# Mutations in a minibinder against Rpo8

The target was Rpo8, a subunit of the DNA-directed RNA polymerase of Sulfolobaceae.

Target sequence: MLSKNSYEYQELCRITSIEQGAIRGIDVIKLDCGKIKIDVDMISQINVFTANQQVKFIISKNKPEFTNNDFCAHGYVVTEKHQESYVTIISLFGPLIRIVSDESFCNKYNISIMDHVYVCIIKT

Starting binder: GEKELFKKLFKLIEEGKYEKAFEALEKYVKENNLSAEEFAENESAFFYSLLEMIEGYSEEEKEEIKEAIEELFMRIYEKMNQ

Here is the predicted structure of the unmutated complex.
């Protein structure tokens, strides 16, 4: 089987912490992807990840290959704002992804506001 | 406010009144002058409230309601970004 490795964003990241979110039953997975920091909302009951775990984080306009051991969802890139740093928000129709970067994430990875994207966290 | 909106949206969605649900949500966004980021936080709060409201539903019922809500919020985001 031939696999296309043409995701808009793919990075090996470390889960630095899993913190309780603002709402009961929701965790925030904090990812260190080097220059980019990513916060992922996760329903506590379905969270299979743990702190200090190394994972592959993917954002793709095309549906990635994944297994039942991985987390994948789809949603929209709903905004990107630049204040001190760039903050890009992806809505997974409830849970949010927050991406903090020192340059525009959308421009760098060829993603537009209101693109449909898949977001996956792949166990390594 | 927000809790009254969530109860209204849920009831309308359950009754299959999706255009009325869209109109109610659109009015709320306009009246509160919400940015896309602020609306995303409202969507998130509604999603978590929804999980409690549908806890006893069948998996098929849960999926149908979730799909209707996803379409509702997607329409709002599309309009906000025009």
């Amino acid at each position: 089987m031939l696999s296309k490795n043409s995701y808009e964003y793919q990075e090996l990241c470390r889960i630095t912490s899993i913190e309780q979110g603002a709402i009961r039953g929701i965790d925030v997975i904090k990812l260190d992807c080097g220059k980019i920091k990513i916060d992922v909302d996760m329903i506590s009951q379905i969270n299979v990840f743990t702190a200090n775990q190394q994972v592959k984080f993917i954002i793709s306009k095309n549906k990635p290959e994944f297994t039942n051991n991985d987390f994948c969802a789809h949603g929209y890139v709903v905004t990107e704002k630049h204040q001190e740093s760039y903050v890009t928000i992806i809505s997974l129709f409830g849970p949010l992804i927050r991406i903090v970067s020192d340059e525009s994430f959308c421009n760098k990875y060829n993603i537009s506001i209101m693109d449909h994207v898949y977001v996956c966290i792949i166990k390594t | 406010g927000e809790k009254e909106l969530f109860k209204k949206l849920f009831k309308l969605i359950e009754e299959g009144k999706y255009e009325k649900a869209f109109e109610a949500l659109e009015k709320y966004v306009k009246e509160n002058n919400l940015s896309a980021e602020e609306f995303a936080e409202n969507e998130s709060a509604f999603f978590y409230s929804l999980l409690e409201m549908i806890e006893g539903y069948s998996e098929e019922e849960k999926e149908e309601i979730k799909e209707a809500i996803e379409e509702l919020f997607m329409r709002i985001y599309e309009k906000m970004n025009q």

The site was a largely hydrophobic surface, with Tyr76, Val78, Ile89, Leu96 and Met114 on target strands and Ile23, Phe93, Gly94 and Pro95 in loops. The 82-residue binder faced it with helices 3 and 4. All structures and binding effects were computed, not measured, and may be mistaken. Each step was made on the best design so far, called the reference.

## E41K+Y48F

At first pass, E41K+Y48F seemed neutral for predicted binding and was not kept. On helix 3, Phe48 lost tyrosine's hydrogen bond to target Asp41 but extended its packing to target Ile43, Gly94 and Pro95, possibly an even trade. Binder position 41 stayed peripheral with either charge.

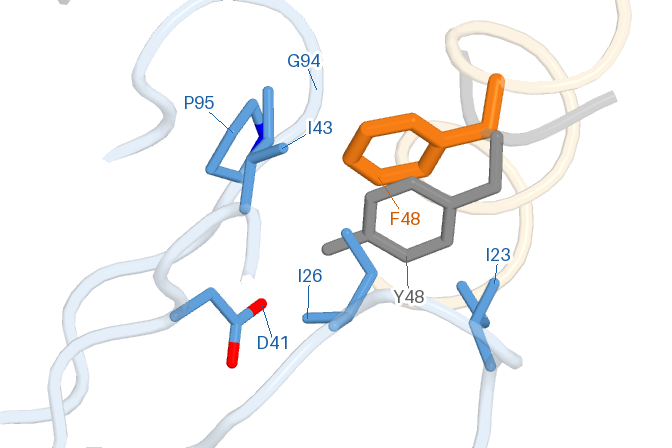
Y48F near target Ile23, Ile26, Asp41 and Pro95, with the old side chain gray, the new one orange and target residues blue. Throughout, dashed lines are the polar contacts of just the one model drawn; a bond that most other predictions lack is treated as absent in the text.

## A36V+E78K

According to the model, A36V+E78K likely enhanced binding greatly, and it became the reference. On helix 3, Ala36 had only grazed target Val78 and Thr79, whereas the branched valine packed against both. Position 78 on helix 4 still just brushed target Met114, and binder Asn81 gained a hydrogen bond to the target Val78 backbone. The contacts pointed toward valine, without isolating it.

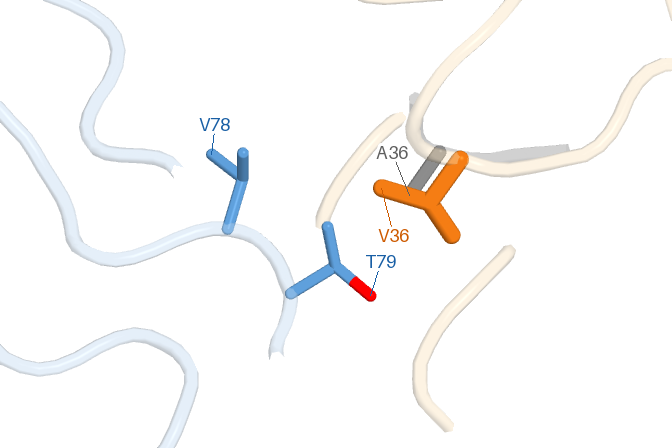
A36V beside target Val78 and Thr79.

## Y48M+Y77W

Variant Y48M+Y77W was predicted to lower affinity sharply and was dropped. Met48 still reached target Ile23 and Ile26, though without a rigid ring. On helix 4, Trp77 kept target Val78 and Met114 but lost tyrosine's contact with Ser91. Either methionine's flexibility or tryptophan's bulk could have been responsible.

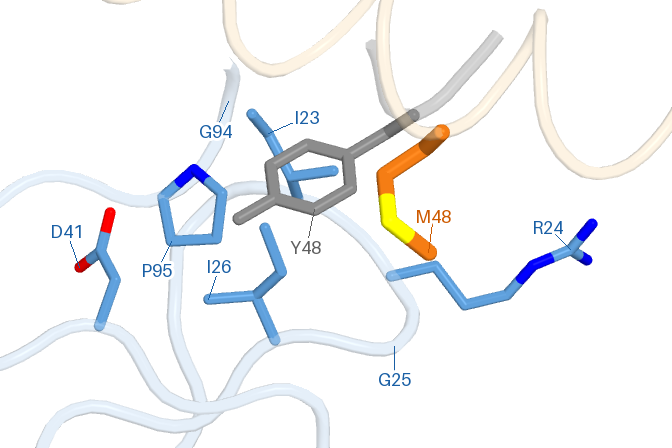
Y48M near target Ile23, Gly25 and Ile26.

## S44A

S44A appeared to leave predicted binding unchanged and was not adopted. Ser44 on helix 3 had hydrogen-bonded to the target Gly94 backbone and packed against Leu96, while alanine made only glancing contact. The hydroxyl therefore looked dispensable.

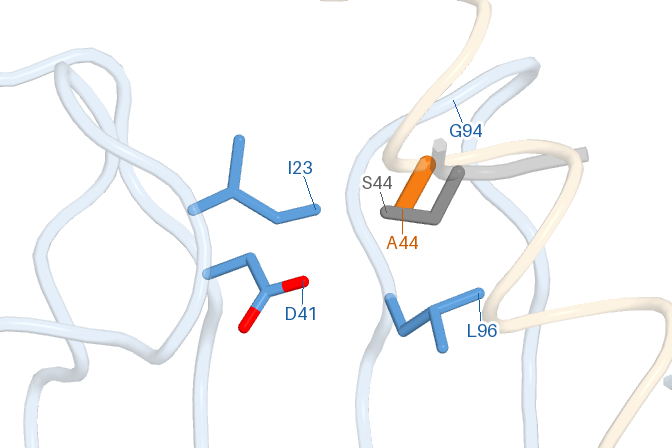
S44A near target Gly94 and Leu96.

## E41Q+N81Q

In the model, E41Q+N81Q greatly diminished binding, so the reference stood. Gln41 gave up glutamate's salt bridge to target Arg98. At the end of helix 4, Gln81 retained asparagine's hydrogen bond to the target Val78 backbone and its packing on Ile113 and Met114. These changes did not readily explain so large a loss.

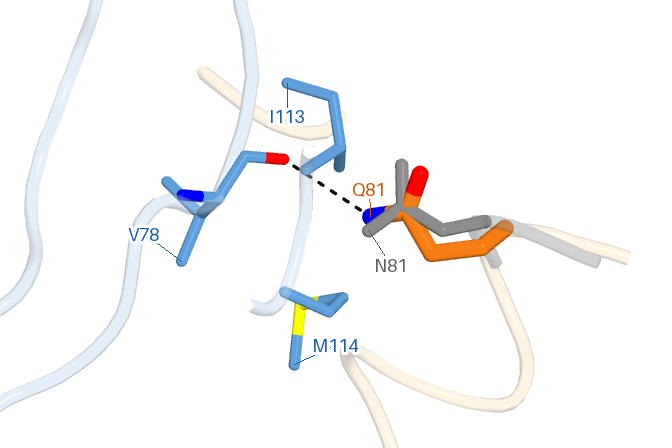
N81Q beside target Val78, Ile113 and Met114.

## E43W

Variant E43W was predicted to lower affinity and was discarded. On helix 3, tryptophan kept glutamate's packing on target Phe93 but lost the hydrogen bond to Ser91. Binder Val36 and Ala40 also lost target Thr79 and Leu96, respectively, suggesting that the large ring shifted the helix.

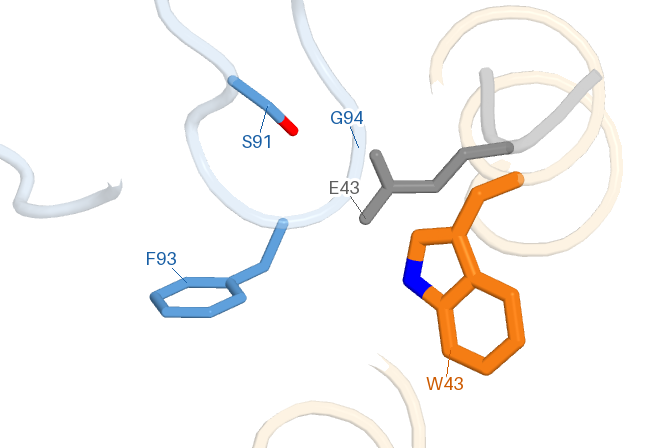
E43W near target Ser91 and Phe93.

## V36A+A40E

V36A+A40E seemed to hurt predicted binding badly and was rejected. Binder Val36 had packed on target Val78 and Thr79, and Ala40 on Leu96. The variant could not be placed confidently, leaving its contacts unknown. Removing valine's packing and bringing a charge against leucine were both plausible causes.

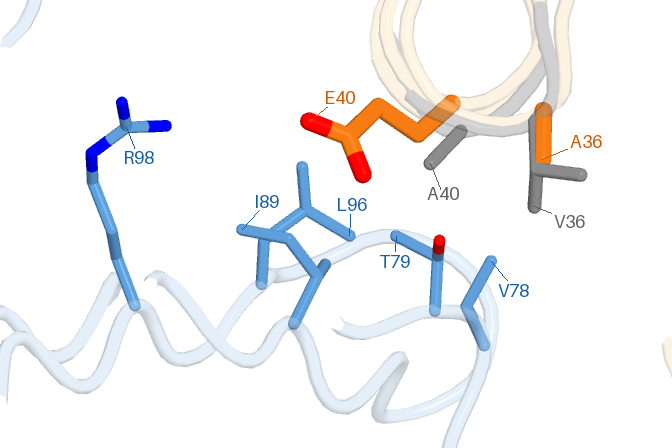
V36A and A40E near target Val78, Thr79 and Leu96.

## A40F+E70D

By the model's account, A40F+E70D also weakened binding severely and was not kept. Again, no reliable binding arrangement emerged. Phenylalanine may have overfilled alanine's space against target Leu96, or the shorter Asp70 on helix 4 may have lost glutamate's packing on target Phe93.

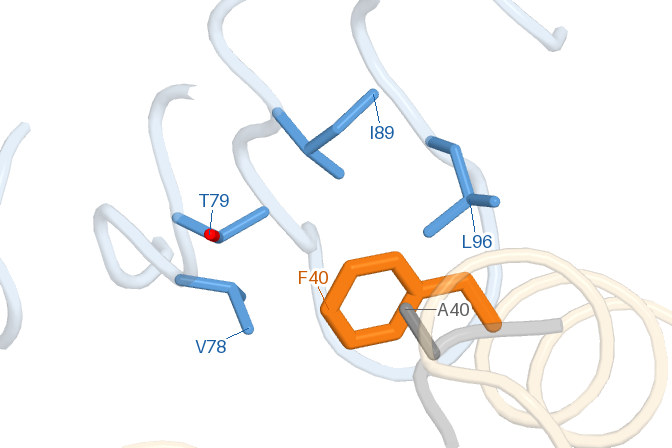
A40F near target Val78, Ile89 and Leu96.

## Y77V

Variant Y77V was predicted to raise affinity greatly and became the reference. Valine kept tyrosine's contacts with target Val78 and Met114 and exchanged Ser91 for Tyr76. Binder Glu43 now packed against and hydrogen-bonded to target Tyr76, while binder Phe47 moved onto Phe93. Removing the ring probably let the helices settle more favorably, even though binder Val36 lost target Val78.

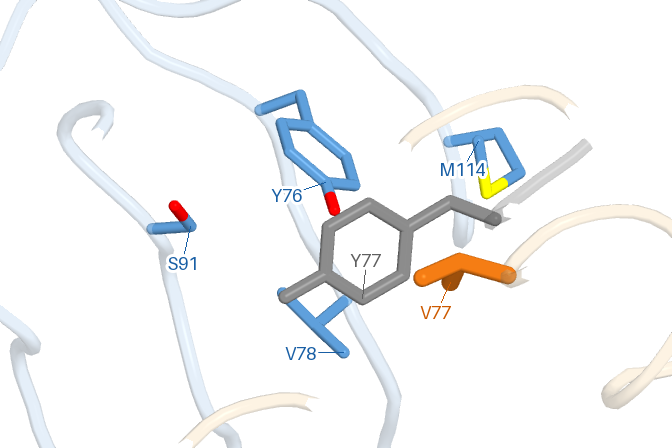
Y77V among target Tyr76, Val78, Ser91 and Met114.

## A40V+E70R

A40V+E70R appeared to hurt predicted binding and was set aside. Val40 added target Val78 to alanine's Leu96 contact, and Arg70 packed on target Phe93 as glutamate had. The added contact brought no net benefit, perhaps because position 40 had little room, but neither mutation was isolated.

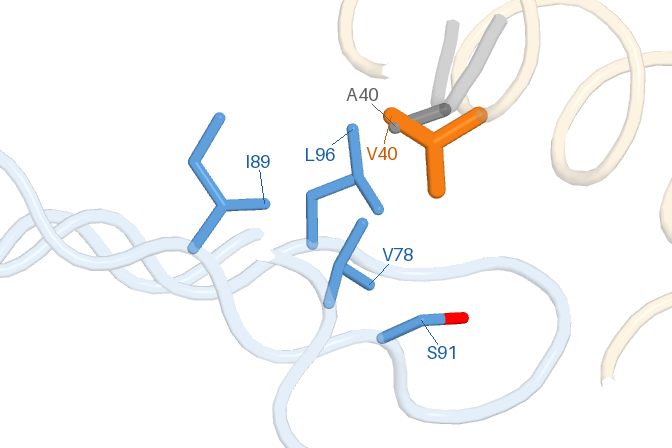
A40V near target Val78 and Leu96.

## A45R+I69A

The model indicated that A45R+I69A likely enhanced binding, and both mutations were carried forward. On helix 3, Arg45 just reached target Ile23, where alanine had made no lasting contact. Position 69 on helix 4 stayed off the target. Binder Tyr48 gained packing on target Ile43, hinting at an indirect effect that could have come from either mutation.

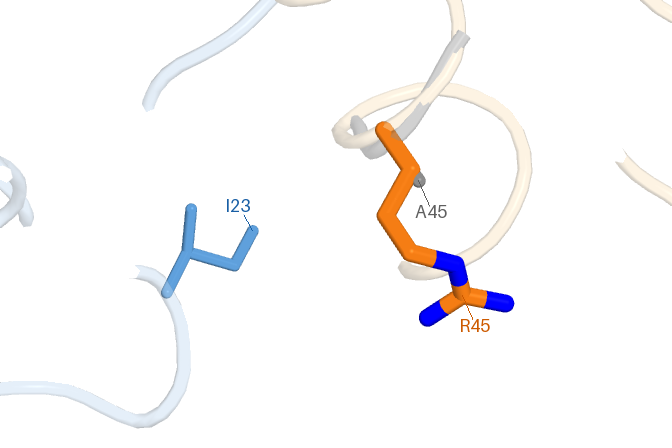
A45R near target Ile23.

## E70K

Variant E70K was predicted to preserve affinity and did not replace the reference. Lysine packed on target Phe93 just as glutamate had. The contact apparently relied on the side chain's aliphatic stretch, whichever charge it carried.

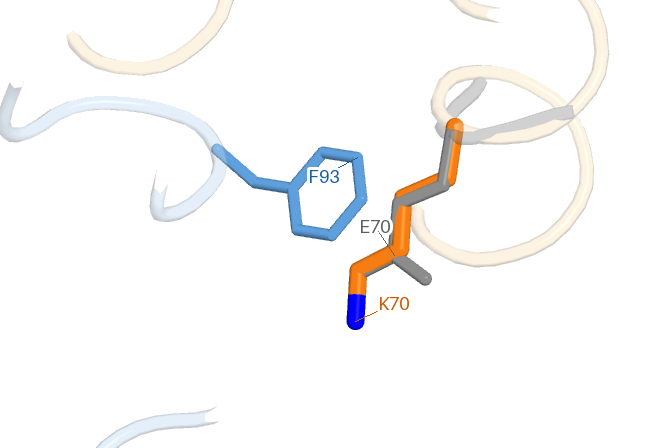
E70K beside target Phe93.

## V77F+K78E

V77F+K78E seemed to weaken predicted binding and was dropped. Phe77 touched target Tyr76, Val78 and Met114, as valine had, but binder Glu43 lost its packing on Tyr76. Binder Glu78 met target Met114 more loosely than lysine did. Crowding by the restored ring was one possible explanation.

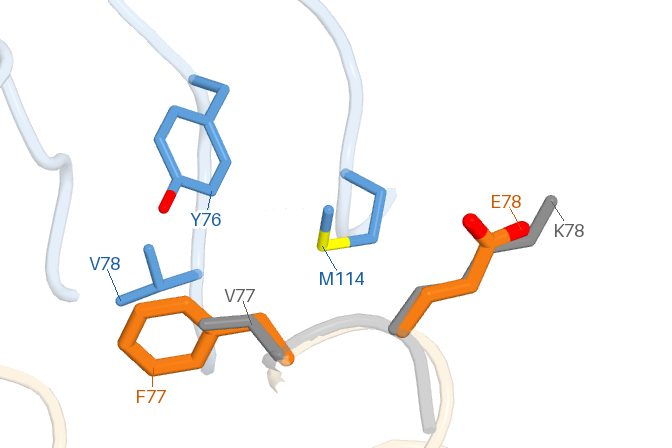
V77F and K78E near target Tyr76, Val78 and Met114.

## F73H

According to the model, F73H likely had no effect on binding, and it was not retained. Both rings at this helix 4 position only skimmed target Tyr76, so added polarity probably had little to disturb.

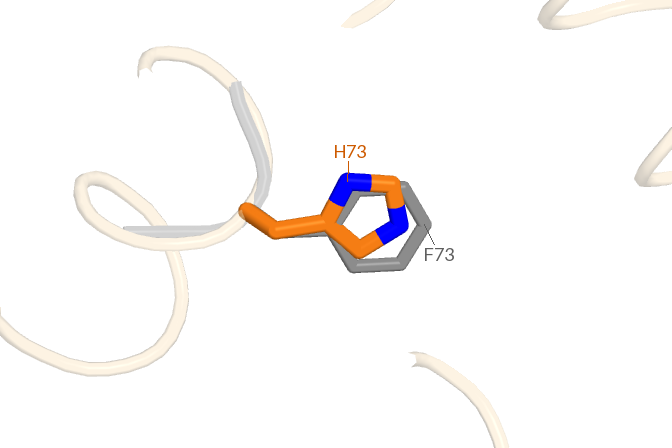
F73H, with no target residue close enough to be drawn.

## K78E

Variant K78E was predicted to maintain affinity, and the reference stood. Glutamate packed on target Met114 as lysine had. This implicated Phe77 in the V77F+K78E loss and, although the background had changed, supported Val36 as the source of the A36V+E78K gain.

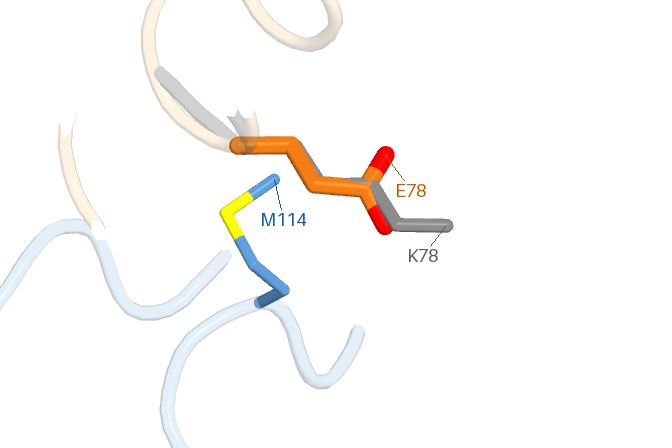
K78E beside target Met114.

## E41Q+K78E

E41Q+K78E looked neutral for predicted binding and was not adopted. Binder Gln41 remained at the rim, brushing target Leu96 and Arg98, while Glu78 kept target Met114. This cast suspicion on N81Q in the earlier E41Q+N81Q loss, but only tentatively, since Glu41 no longer had a salt bridge to lose in this reference.

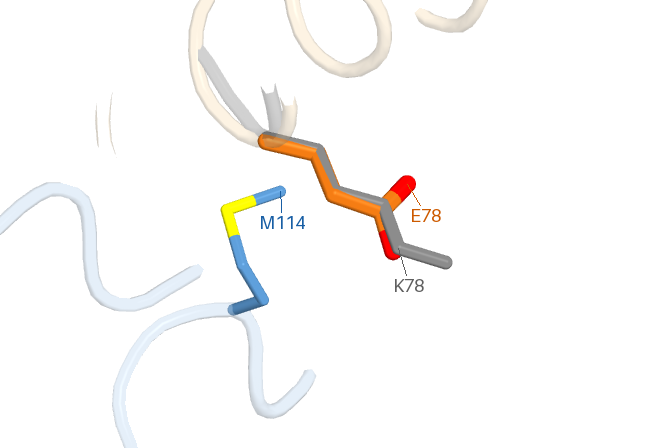
K78E near target Met114.

## E37T

In the model, E37T left binding about the same, and it was not kept. On helix 3, the shorter threonine lost glutamate's contact with target Lys81 but held on to Ile89. Neither the charge nor the extra reach appeared necessary.

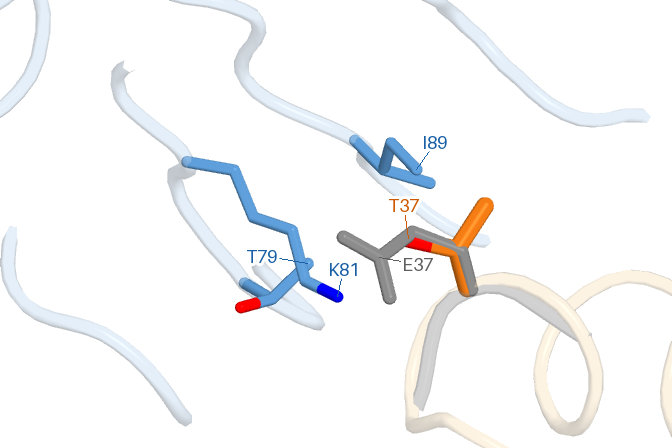
E37T near target Thr79, Lys81 and Ile89.

## K78F

Variant K78F was predicted to preserve affinity and was not carried forward. Phenylalanine replaced lysine against target Met114 without finding new partners. Basic, acidic and aromatic side chains had now fared alike here, suggesting a permissive edge position.

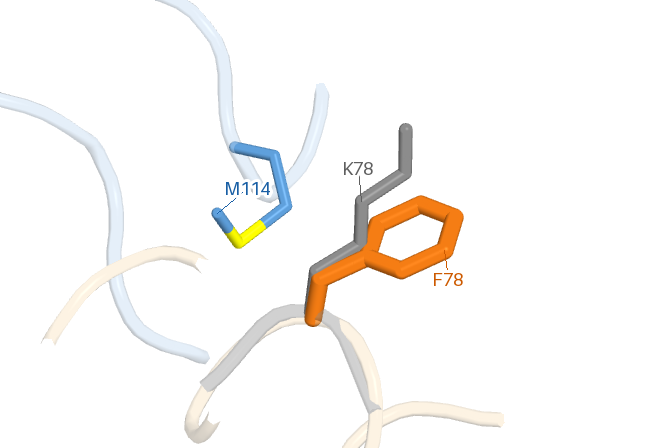
K78F beside target Met114.

## R45K+V77F

R45K+V77F seemed to hurt predicted binding, so the reference remained. Lys45 grazed target Ile23 as arginine had, and Phe77 kept valine's partners. Binder Glu43 again lost its packing on target Tyr76, and binder Tyr48 lost target Ile43. The repeated pattern pointed to Phe77, though lysine may have contributed.

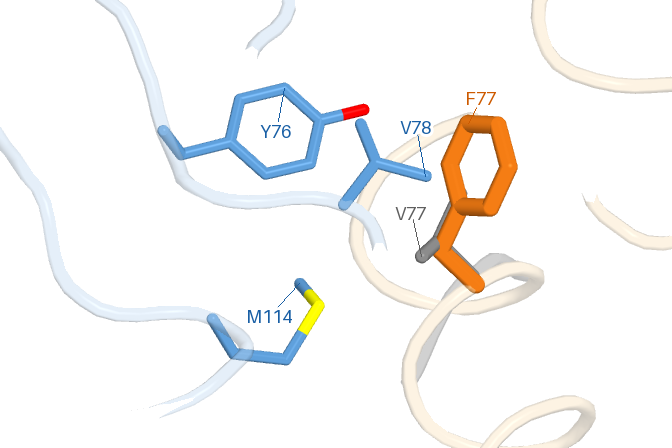
V77F among target Tyr76, Val78 and Met114.

## The resulting design

The best design carried A36V+A45R+I69A+Y77V+E78K. It was predicted to bind far better than the starting binder, with a confidently modelled interface.

Final binder: GEKELFKKLFKLIEEGKYEKAFEALEKYVKENNLSVEEFAENESRFFYSLLEMIEGYSEEEKEEIKEAAEELFMRIVKKMNQ

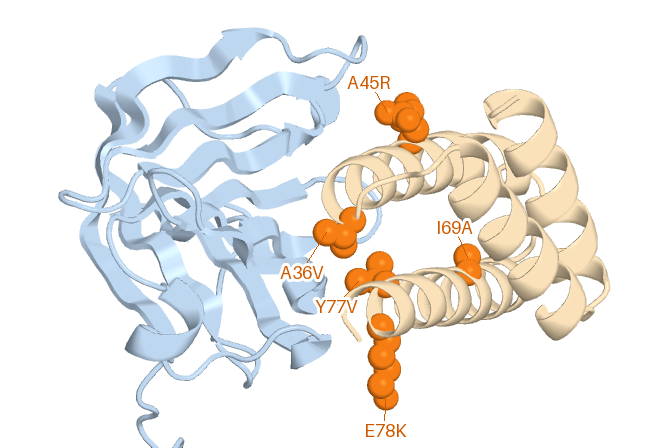
The final complex, with the target pale blue, the binder pale orange and side chains that differ from the start shown as orange spheres.

## What the predictions favored

The predictions favored compact hydrophobic side chains against the target's strands. The clearest case was binder Val77 against target Tyr76, Val78 and Met114, where valine outperformed tyrosine and variants introducing phenylalanine or tryptophan fared worse. Binder Val36 against target Thr79 and Ala40 against Leu96 fitted the same pattern. Every enlargement of position 40 lost ground, though always alongside another mutation.

Larger binder side chains covered the rest of the site: Phe47 on target Phe93, Tyr48 on Ile23, Ile26, Ile43, Gly94 and Pro95, and Met74 on Tyr76, Phe93, Met114 and His116. Positions 47 and 74 were never varied. The polar residues worth keeping were binder Glu43, hydrogen-bonded to target Tyr76 and Ser91, and probably Asn81, bonded to the target Val78 backbone. Arg45 and Ala69 were favored as a pair.

Binder positions 37, 44, 70, 73 and 78 each tolerated substitution, as position 41 appeared to. The changes to avoid were added bulk or charge at 40, tryptophan at 43, aromatic rings at 77 and, less certainly, methionine at 48 or glutamine at 81.